The stretch of the Streptomyces carrier domain-containing protein that this nanobody faced posed a mixed chemical problem. Acidic side chains sat around it, one arginine stood among them, and between the charges lay a greasy patch with a glutamine beside it. A binder had to offer positive charge to the acids, negative charge to the arginine, and something nonpolar in the middle, all without crowding itself off the surface. Both the complexes and the binding verdicts in what follows came out of computer models; nothing was measured at the bench.

Here was the target: MDHRWIRSLLDGLVEDQTIQTLCDRYDEYKDVPLRQVGLESVQVMGLVLRMESEFGKEIDYETFDLADVSTLTRAARYLGVD

And here was the nanobody we began with, our first reference: EVQLVESGGGLVQAGGSLGLSCSASGLTVGSDVMGWYRQAPGKQREFVARIYVLGGTKYADTVKGRFTISRDNAKNTVYLQMNSLKPEDTAVYYCSSTDGNDNTYWGQGTLVTVSS

In silico complex, binder last:
């Protein structure tokens, strides 16, 4: 599995080498909080917009739970790509 | 008990260089977000540099190109190499650690004085 969805989700929000490592070592890092690898609170709106534009998710910004995308495992489940 | 102990502070002339170290115990440096902050007299503590779990880094604009954060996971130590120092860099420098549960730990600080 090449995990291309990770780059689609995170490109421009964290460093490129971080994205590559997450793709290459997915099983090792899939449950690490994304904030620990560089996704800070200021990038979260970019993440939500990316989920809408790249994955077609309809997100209610008033009720959306950020914990649902706090790790790659949770984000994959939320997006239906696992 | 988590402890962070900074060292390497001192007096240095403007244009000079200085390396700071932060030795950690009670935590694993490679598993936390490690950072450096600084506080000048009468000012709020400000962000200087951060290194994330996978090695990505972030710097305050005022130090970009002059300061480098790094770590040695085997020694459980984080470093801040400071080059081209300016009097405005004079501050107490603090090491920080943030774990995956958003607990943040601080060291006691090391004083850096840059004379003109």
């Amino acid at each position: 599995m090449d995990h291309r969805w990770i780059r689609s989700l995170l490109d421009g929000l964290v460093e490129d080498q971080t994205i590559q490592t997450l793709c290459d070592r997915y099983d090792e890092y899939k449950d690490v909080p994304l904030r620990q690898v560089g996704l800070e609170s200021v990038q979260v709106m970019g993440l939500v917009l990316r989920m809408e534009s790249e994955f077609g998710k309809e997100i209610d910004y008033e009720t959306f739970d950020l914990a649902d995308v706090s790790t790659l495992t949770r984000a994959a489940r939320y997006l239906g790509v696992d | 008990e988590v402890q962070l102990v900074e060292s390497g502070g001192g007096l240095v002339q403007a244009g000079g260089s200085l390396g700071l170290s932060c030795s950690a115990s009670g935590l694993t440096v490679g598993s936390d977000v490690m950072g450096w902050y600084r506080q000048a007299p009468g000012k709020q503590r400000e962000f200087v540099a951060r290194i994330y779990v996978l090695g990505g880094t972030k710097y305050a604009d005022t130090v970009k190109g002059r300061f480098t954060i790094s770590r040695d996971n085997a020694k459980n130590t984080v470093y801040l190499q400071m080059n081209s120092l300016k009097p405005e860099d004079t501050a107490v420098y603090y090491c920080s650690s943030t774990d995956g549960n958003d607990n943040t730990y601080w060291g006691q600080g090391t004083l850096v004085t840059v004379s003109s």

Numbering simply ran along each chain, not by an antibody scheme. On the target, the acids were E15, D31 and E40, the arginine was R35, the glutamine was Q36, and the nonpolar part included L22, Y29, V32, P33 and V37. On the binder, R50 paired with E40 and D102 with R35. Y52 lay over Q36, V37, G38 and E40, while L54 reached T21, L22, Y29 and V37. The backbones of V53, T57 and G100 hydrogen-bonded to Q36, E15 and R35.

The first mutant combined S31N, R50K and V53I. Per the run, the trio appeared to boost predicted binding, and it became the reference. In CDR1, S31 had only grazed the target's Q36; N31 made a backbone hydrogen bond to it. In CDR2, K50 kept the salt bridge to E40, as expected when one positive side chain replaces another. I53 kept its backbone pairing with Q36 and added contact with V37, perhaps because it was larger and just as nonpolar. The three mutations came together, so none could claim the gain.

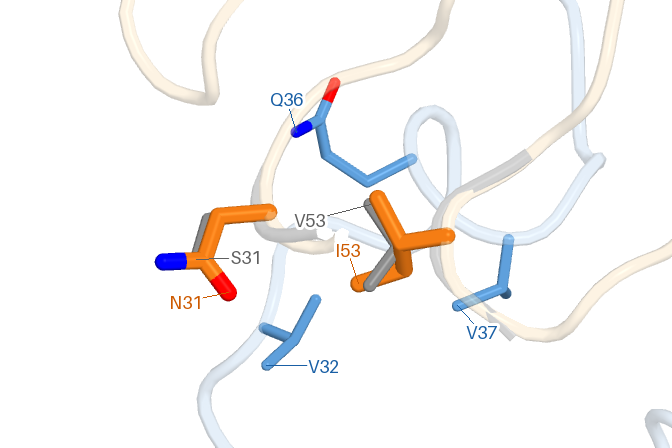
Close-up of V53I and S31N near target residues V32, Q36 and V37, with the old side chains gray, the new ones orange and the target's residues blue. Here and below, any dashes link polar atoms that lie close in one sampled model; the text follows the consensus of the predictions, so the two can differ.

The next mutant carried D32N alone, in CDR1. Computationally, it bound favorably compared with the reference, and it took over that role. The contacts didn't explain why: D32 had touched the target's Q36 only lightly, and so did N32. One inference is that losing a negative charge helped near a target surface rich in acids.

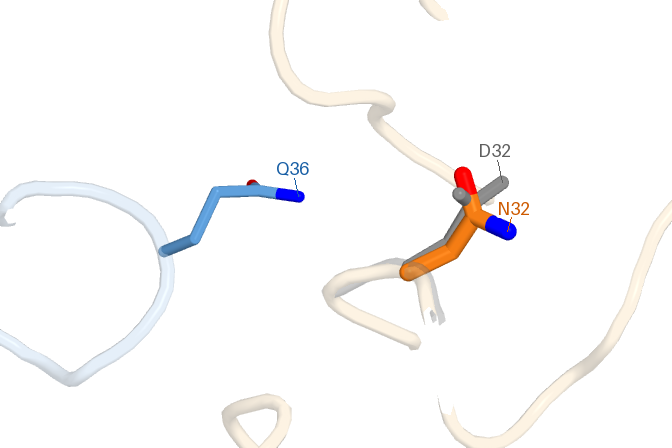
Close-up of D32N beside the target's Q36.

Let's talk about V33E, also in CDR1. It was predicted to hurt binding badly, and the reference stood. V33 had rested against the target's Q36. E33 gave that up for a salt bridge with R35, but it also brought its negative charge close to E40. The likely reason is that repulsion between the two acids, with the loss of a nonpolar contact, outweighed the new pairing.

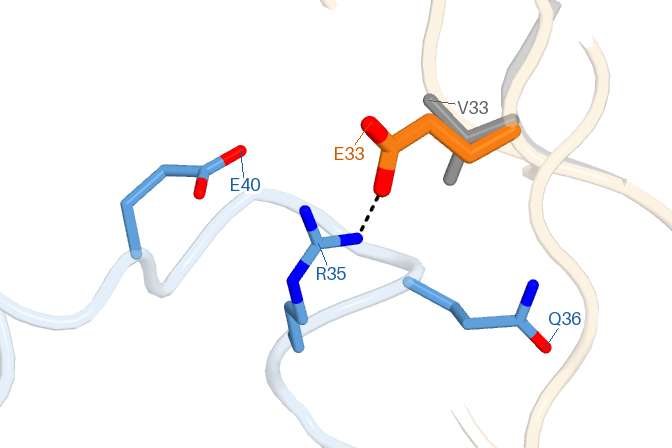
Close-up of V33E with target residues R35, Q36 and E40.

The following mutant paired V33I in CDR1 with G100L in CDR3. Together they appeared to impair predicted binding, a plain loss, and the reference was kept. On paper the contacts looked richer. I33 still covered Q36, L100 added contact with P33 and Q36 while its backbone kept the hydrogen bond to R35, and the backbone of D99 gained one to Q36. So the contacts didn't account for the result, and the two mutations couldn't be separated.

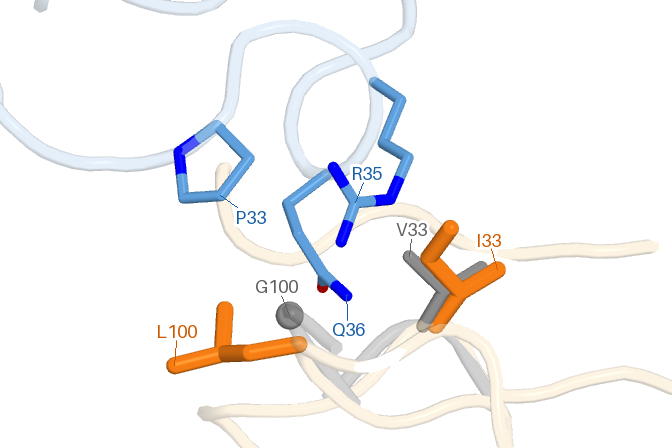
Close-up of G100L and V33I with target residues P33, R35 and Q36.

Next came G56F, in CDR2. With it applied, binding was presumably much reduced, and the reference didn't change. G56 had merely brushed E15 and T18 on the target. F56 pressed against E15, Q17 and T18, but L54 lost its contact with T18, and the backbone of T57 lost its hydrogen bond to E15. My inference is that the bulky ring disturbed its neighbors more than its own contacts repaid.

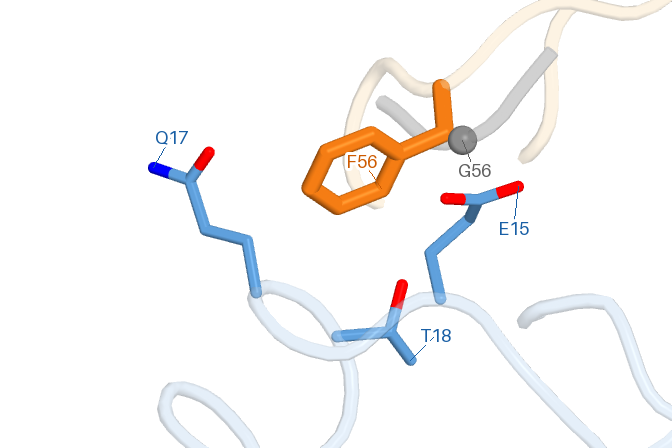
Close-up of G56F with target residues E15, Q17 and T18.

One residue along was T57V. Per the run, it appeared to be neutral for predicted binding, so it wasn't carried forward. T57 had hydrogen-bonded to the target's E15, and V57 did the same. That makes sense, since the bond came from the binder's backbone, which a change of side chain can leave in place.

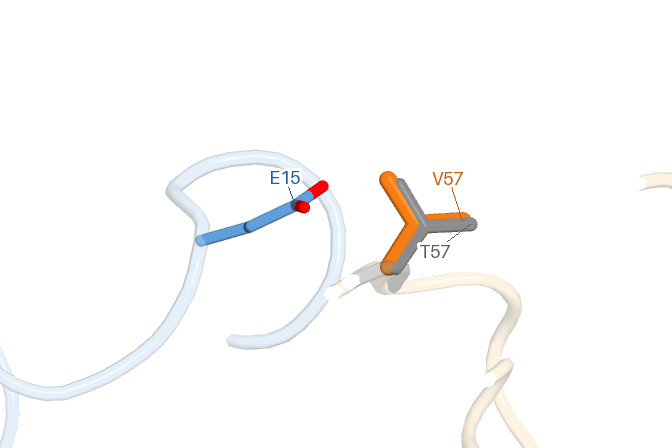
Close-up of T57V with the target's E15.

A triple mutant followed: Y52M in CDR2, with N101Q and D102Q in CDR3. Computationally, it bound far less favorably than the reference, which stayed put. M52 still covered Q36, V37 and G38 but lost E40, including the hydrogen bond Y52 had made there. N101 had hardly met R35, and Q101 held nothing steadily. Q102 kept a hydrogen bond to R35 but, being uncharged, lost the salt bridge. K58 picked up bonds to G38 and E40, evidently not enough to compensate. The losses at 52 and 102 both fit the drop, and this mutant couldn't rank them.

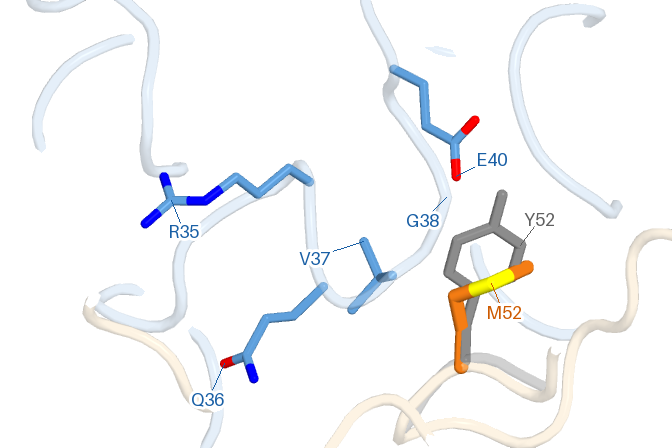
Close-up of Y52M with target residues R35, Q36, V37, G38 and E40.

Let's talk about Y52F with G100W. The pair was predicted to help binding, and this mutant became the reference. F52 gave up the hydrogen bond to E40 but stayed over Q36, V37, G38 and E40. W100 covered V32, P33 and Q36, though the backbone bond from G100 to R35 was gone. Elsewhere, V33 gained a backbone hydrogen bond to Q36, I53 reached V32, and K58 formed a salt bridge with E40. The added nonpolar contact may have paid for the lost polar ones, but the two mutations shared whatever credit there was.

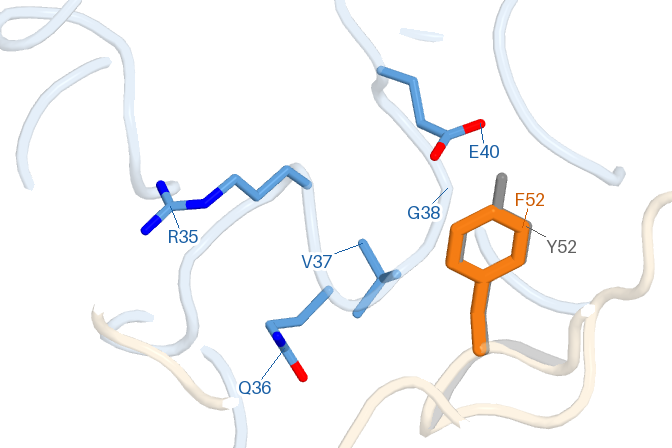
Close-up of Y52F with target residues R35, Q36, V37, G38 and E40.

F52L then arrived together with D99E. The two appeared to impair predicted binding severely, and the reference remained. F52 had covered Q36, V37, G38 and E40, and the backbone of D99 had bonded to Q36. The model found no dependable placement for this mutant, so there were no new contacts to read. Losing the flat aromatic ring at 52 is a plausible cause, but D99E came along with it.

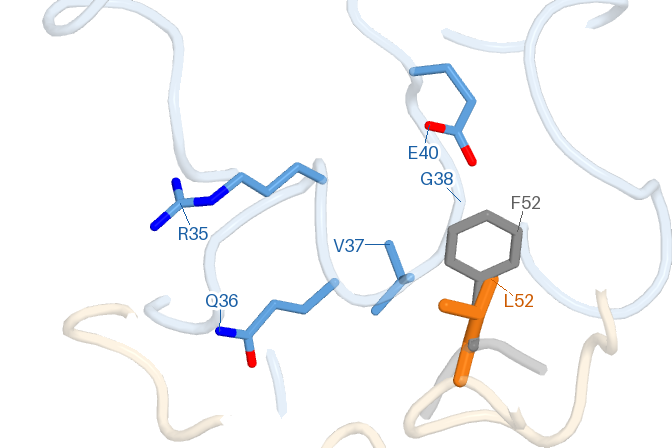
Close-up of F52L with target residues R35, Q36, V37, G38 and E40.

Then there was N31Q, in CDR1. With it applied, binding was presumably maintained, and the reference was left as it was. By this stage N31 only skimmed the target's Q36, and Q31 did likewise. A similar polar side chain at the edge of the interface had little to change.

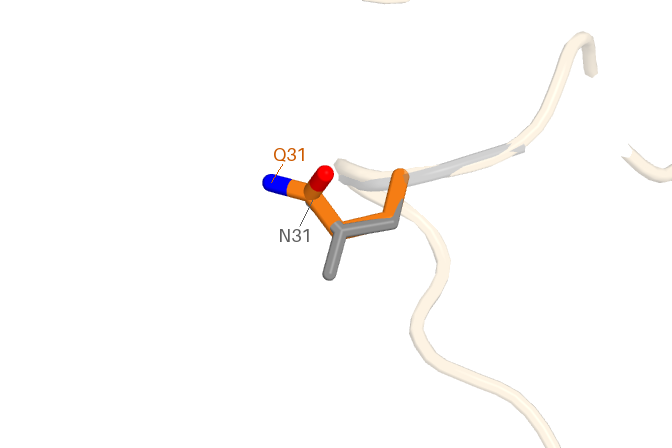
Close-up of N31Q, with no target residue close enough to be drawn.

The next mutant joined N31G, I53W and G56A. Per the run, the set appeared to compromise predicted binding heavily, and the reference held. The residue with most to lose was I53, which had touched V32, Q36 and V37 and paired with Q36 through its backbone; N31 and G56 had made only slight contact. Again the modeled pose couldn't be trusted. Tryptophan may have been too large for the space isoleucine filled, but no single mutation could be blamed.

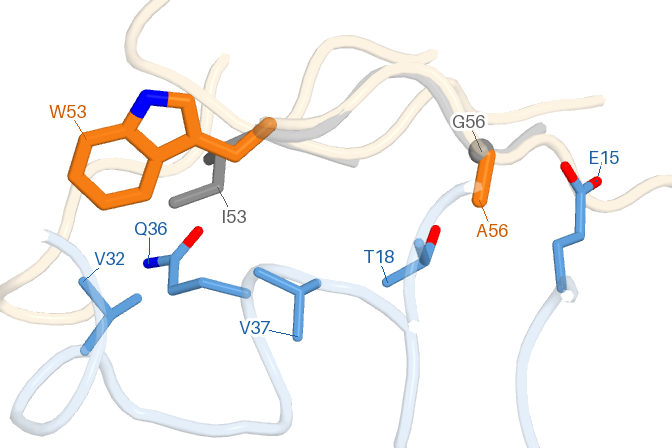
Close-up of I53W and G56A with target residues E15, T18, V32, Q36 and V37.

G56S and W100G came next, as a pair. Computationally, this mutant bound comparably to the reference, which was retained. S56 settled against E15, while G100 kept only faint contact with P33 and Q36 where W100 had covered V32, P33 and Q36. The backbone bonds from V33 and D99 to Q36, and from T57 to E15, disappeared too. The contacts alone would have suggested a loss. Perhaps the small, polar serine offset part of it, but the pair couldn't show that.

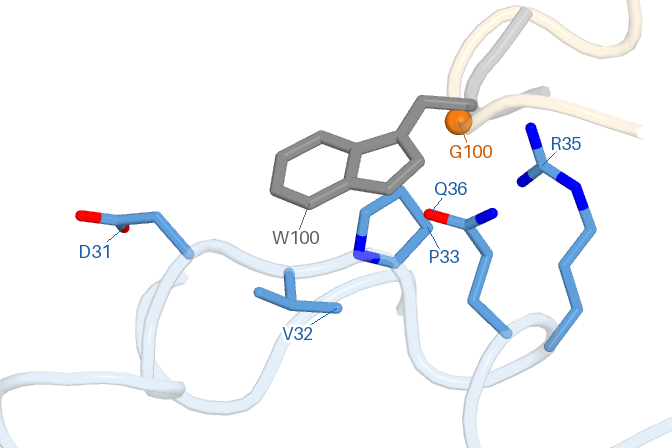
Close-up of W100G with target residues D31, V32, P33, R35 and Q36.

Let's talk about I53Y with L54M, neighbors in CDR2. Together they were predicted to hurt binding badly, and the reference survived. I53 had held V32, Q36 and V37, and L54 had reached T21, L22, Y29 and V37. No reliable pose emerged, so the new contacts were unknown. Both changes altered the shape of the nonpolar center, which may be why the mutant failed in the model, though either could have been responsible.

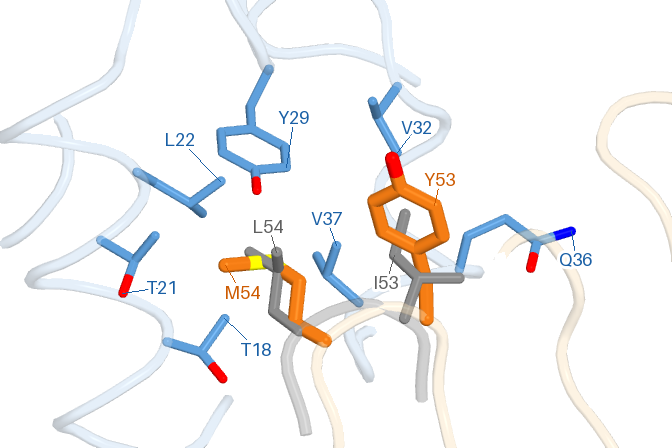
Close-up of L54M and I53Y with target residues T18, T21, L22, Y29, V32, Q36 and V37.

The next pair was N31S and K58H. They appeared to have no effect on predicted binding, and the reference carried on. S31 skimmed Q36 just as N31 had. At 58, the lysine's salt bridge with E40 gave way to a hydrogen bond from H58. Histidine could still offer E40 a polar partner, which may be why little changed.

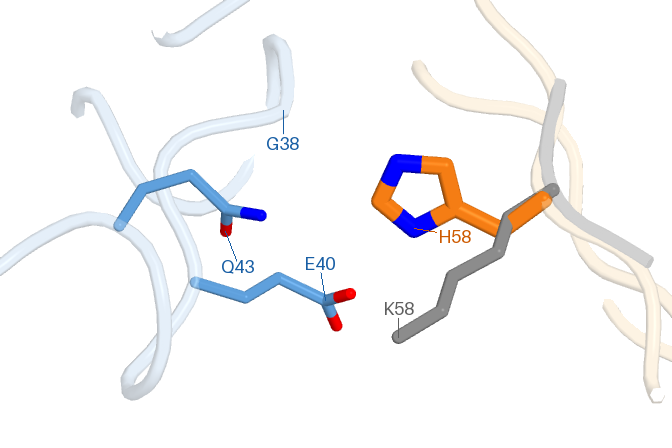
Close-up of K58H with target residues G38, E40 and Q43.

G56L returned to the CDR2 glycine. With it applied, binding was presumably reduced, a plain loss, and the reference stayed. L56 pressed on E15, and K58 gained a hydrogen bond to the backbone of G38. Against that, I53 lost V32, and the backbone of T57 lost its bond to E15. As with phenylalanine, side-chain bulk here seems to have cost the neighbors their contacts.

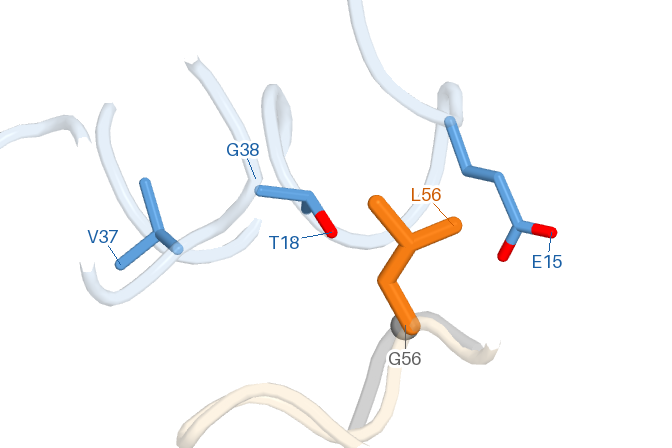
Close-up of G56L with target residues E15, T18, V37 and G38.

The next mutant carried I53T and K58Q. Per the run, the two appeared to compromise predicted binding, again a plain loss, and the reference was unchanged. T53 kept the backbone pairing with Q36 and added a side-chain hydrogen bond to that residue's backbone, but it lost V32 and V37. Q58, without a charge, only grazed E40. Less nonpolar contact and a lost salt bridge both fit the drop, and they weren't separated.

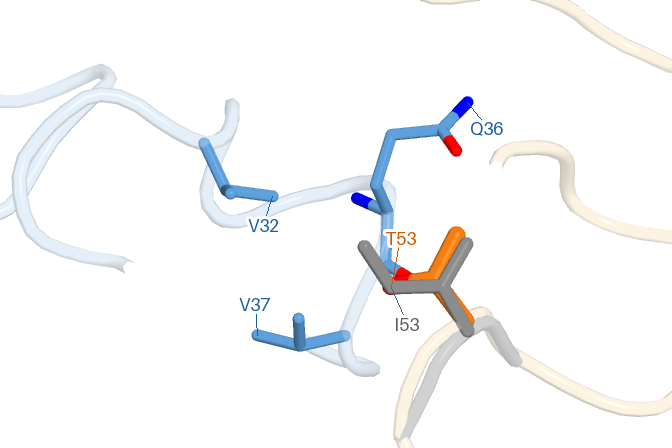
Close-up of I53T with target residues V32, Q36 and V37.

That was the end of the series. The best design overall was the mutant that brought in Y52F and G100W on top of S31N, R50K, V53I and D32N, and it was predicted to bind far better than the starting nanobody: EVQLVESGGGLVQAGGSLGLSCSASGLTVGNNVMGWYRQAPGKQREFVAKIFILGGTKYADTVKGRFTISRDNAKNTVYLQMNSLKPEDTAVYYCSSTDWNDNTYWGQGTLVTVSS

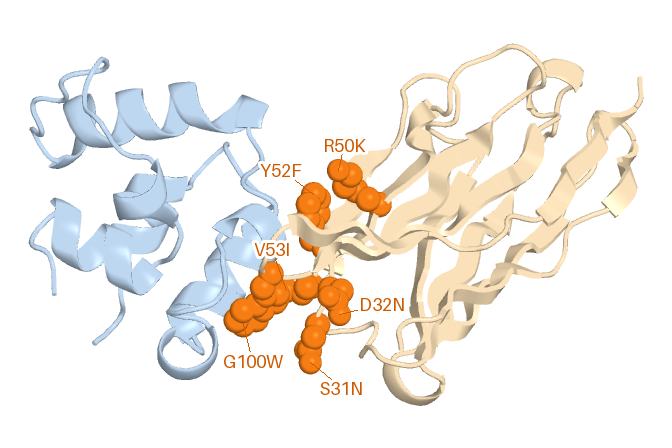
The whole final complex, with the target pale blue, the binder pale orange, and the side chains that differ from the start shown as orange spheres.

So what did this target want from a binder? The predictions favored a nonpolar center in CDR2. Position 52 suited an aromatic ring, and phenylalanine served without tyrosine's hydroxyl; methionine and leucine appeared only in mutants that fell far behind, always with companions. Position 53 suited isoleucine, while tryptophan, tyrosine and threonine all sat in losing combinations. Leucine at 54 filled the patch around L22, Y29 and V37, and its one replacement was never tested alone.

Around that center, charge had to match. A basic residue at 50 faced E40. Lysine at 58 did too, with histidine apparently tolerated and glutamine doubtful. Aspartate at 102 answered R35. At 33, a small nonpolar residue was favored over glutamate, the clearest single warning against placing an acid near E40. At 32, asparagine was favored over aspartate.

Position 56 was best kept small, since leucine and phenylalanine each lost on their own. Positions 31 and 57 were forgiving. Position 100 stayed open: tryptophan came in with a gain, but glycine, alongside G56S, did about as well. Whether any of these designs truly binds remains unknown.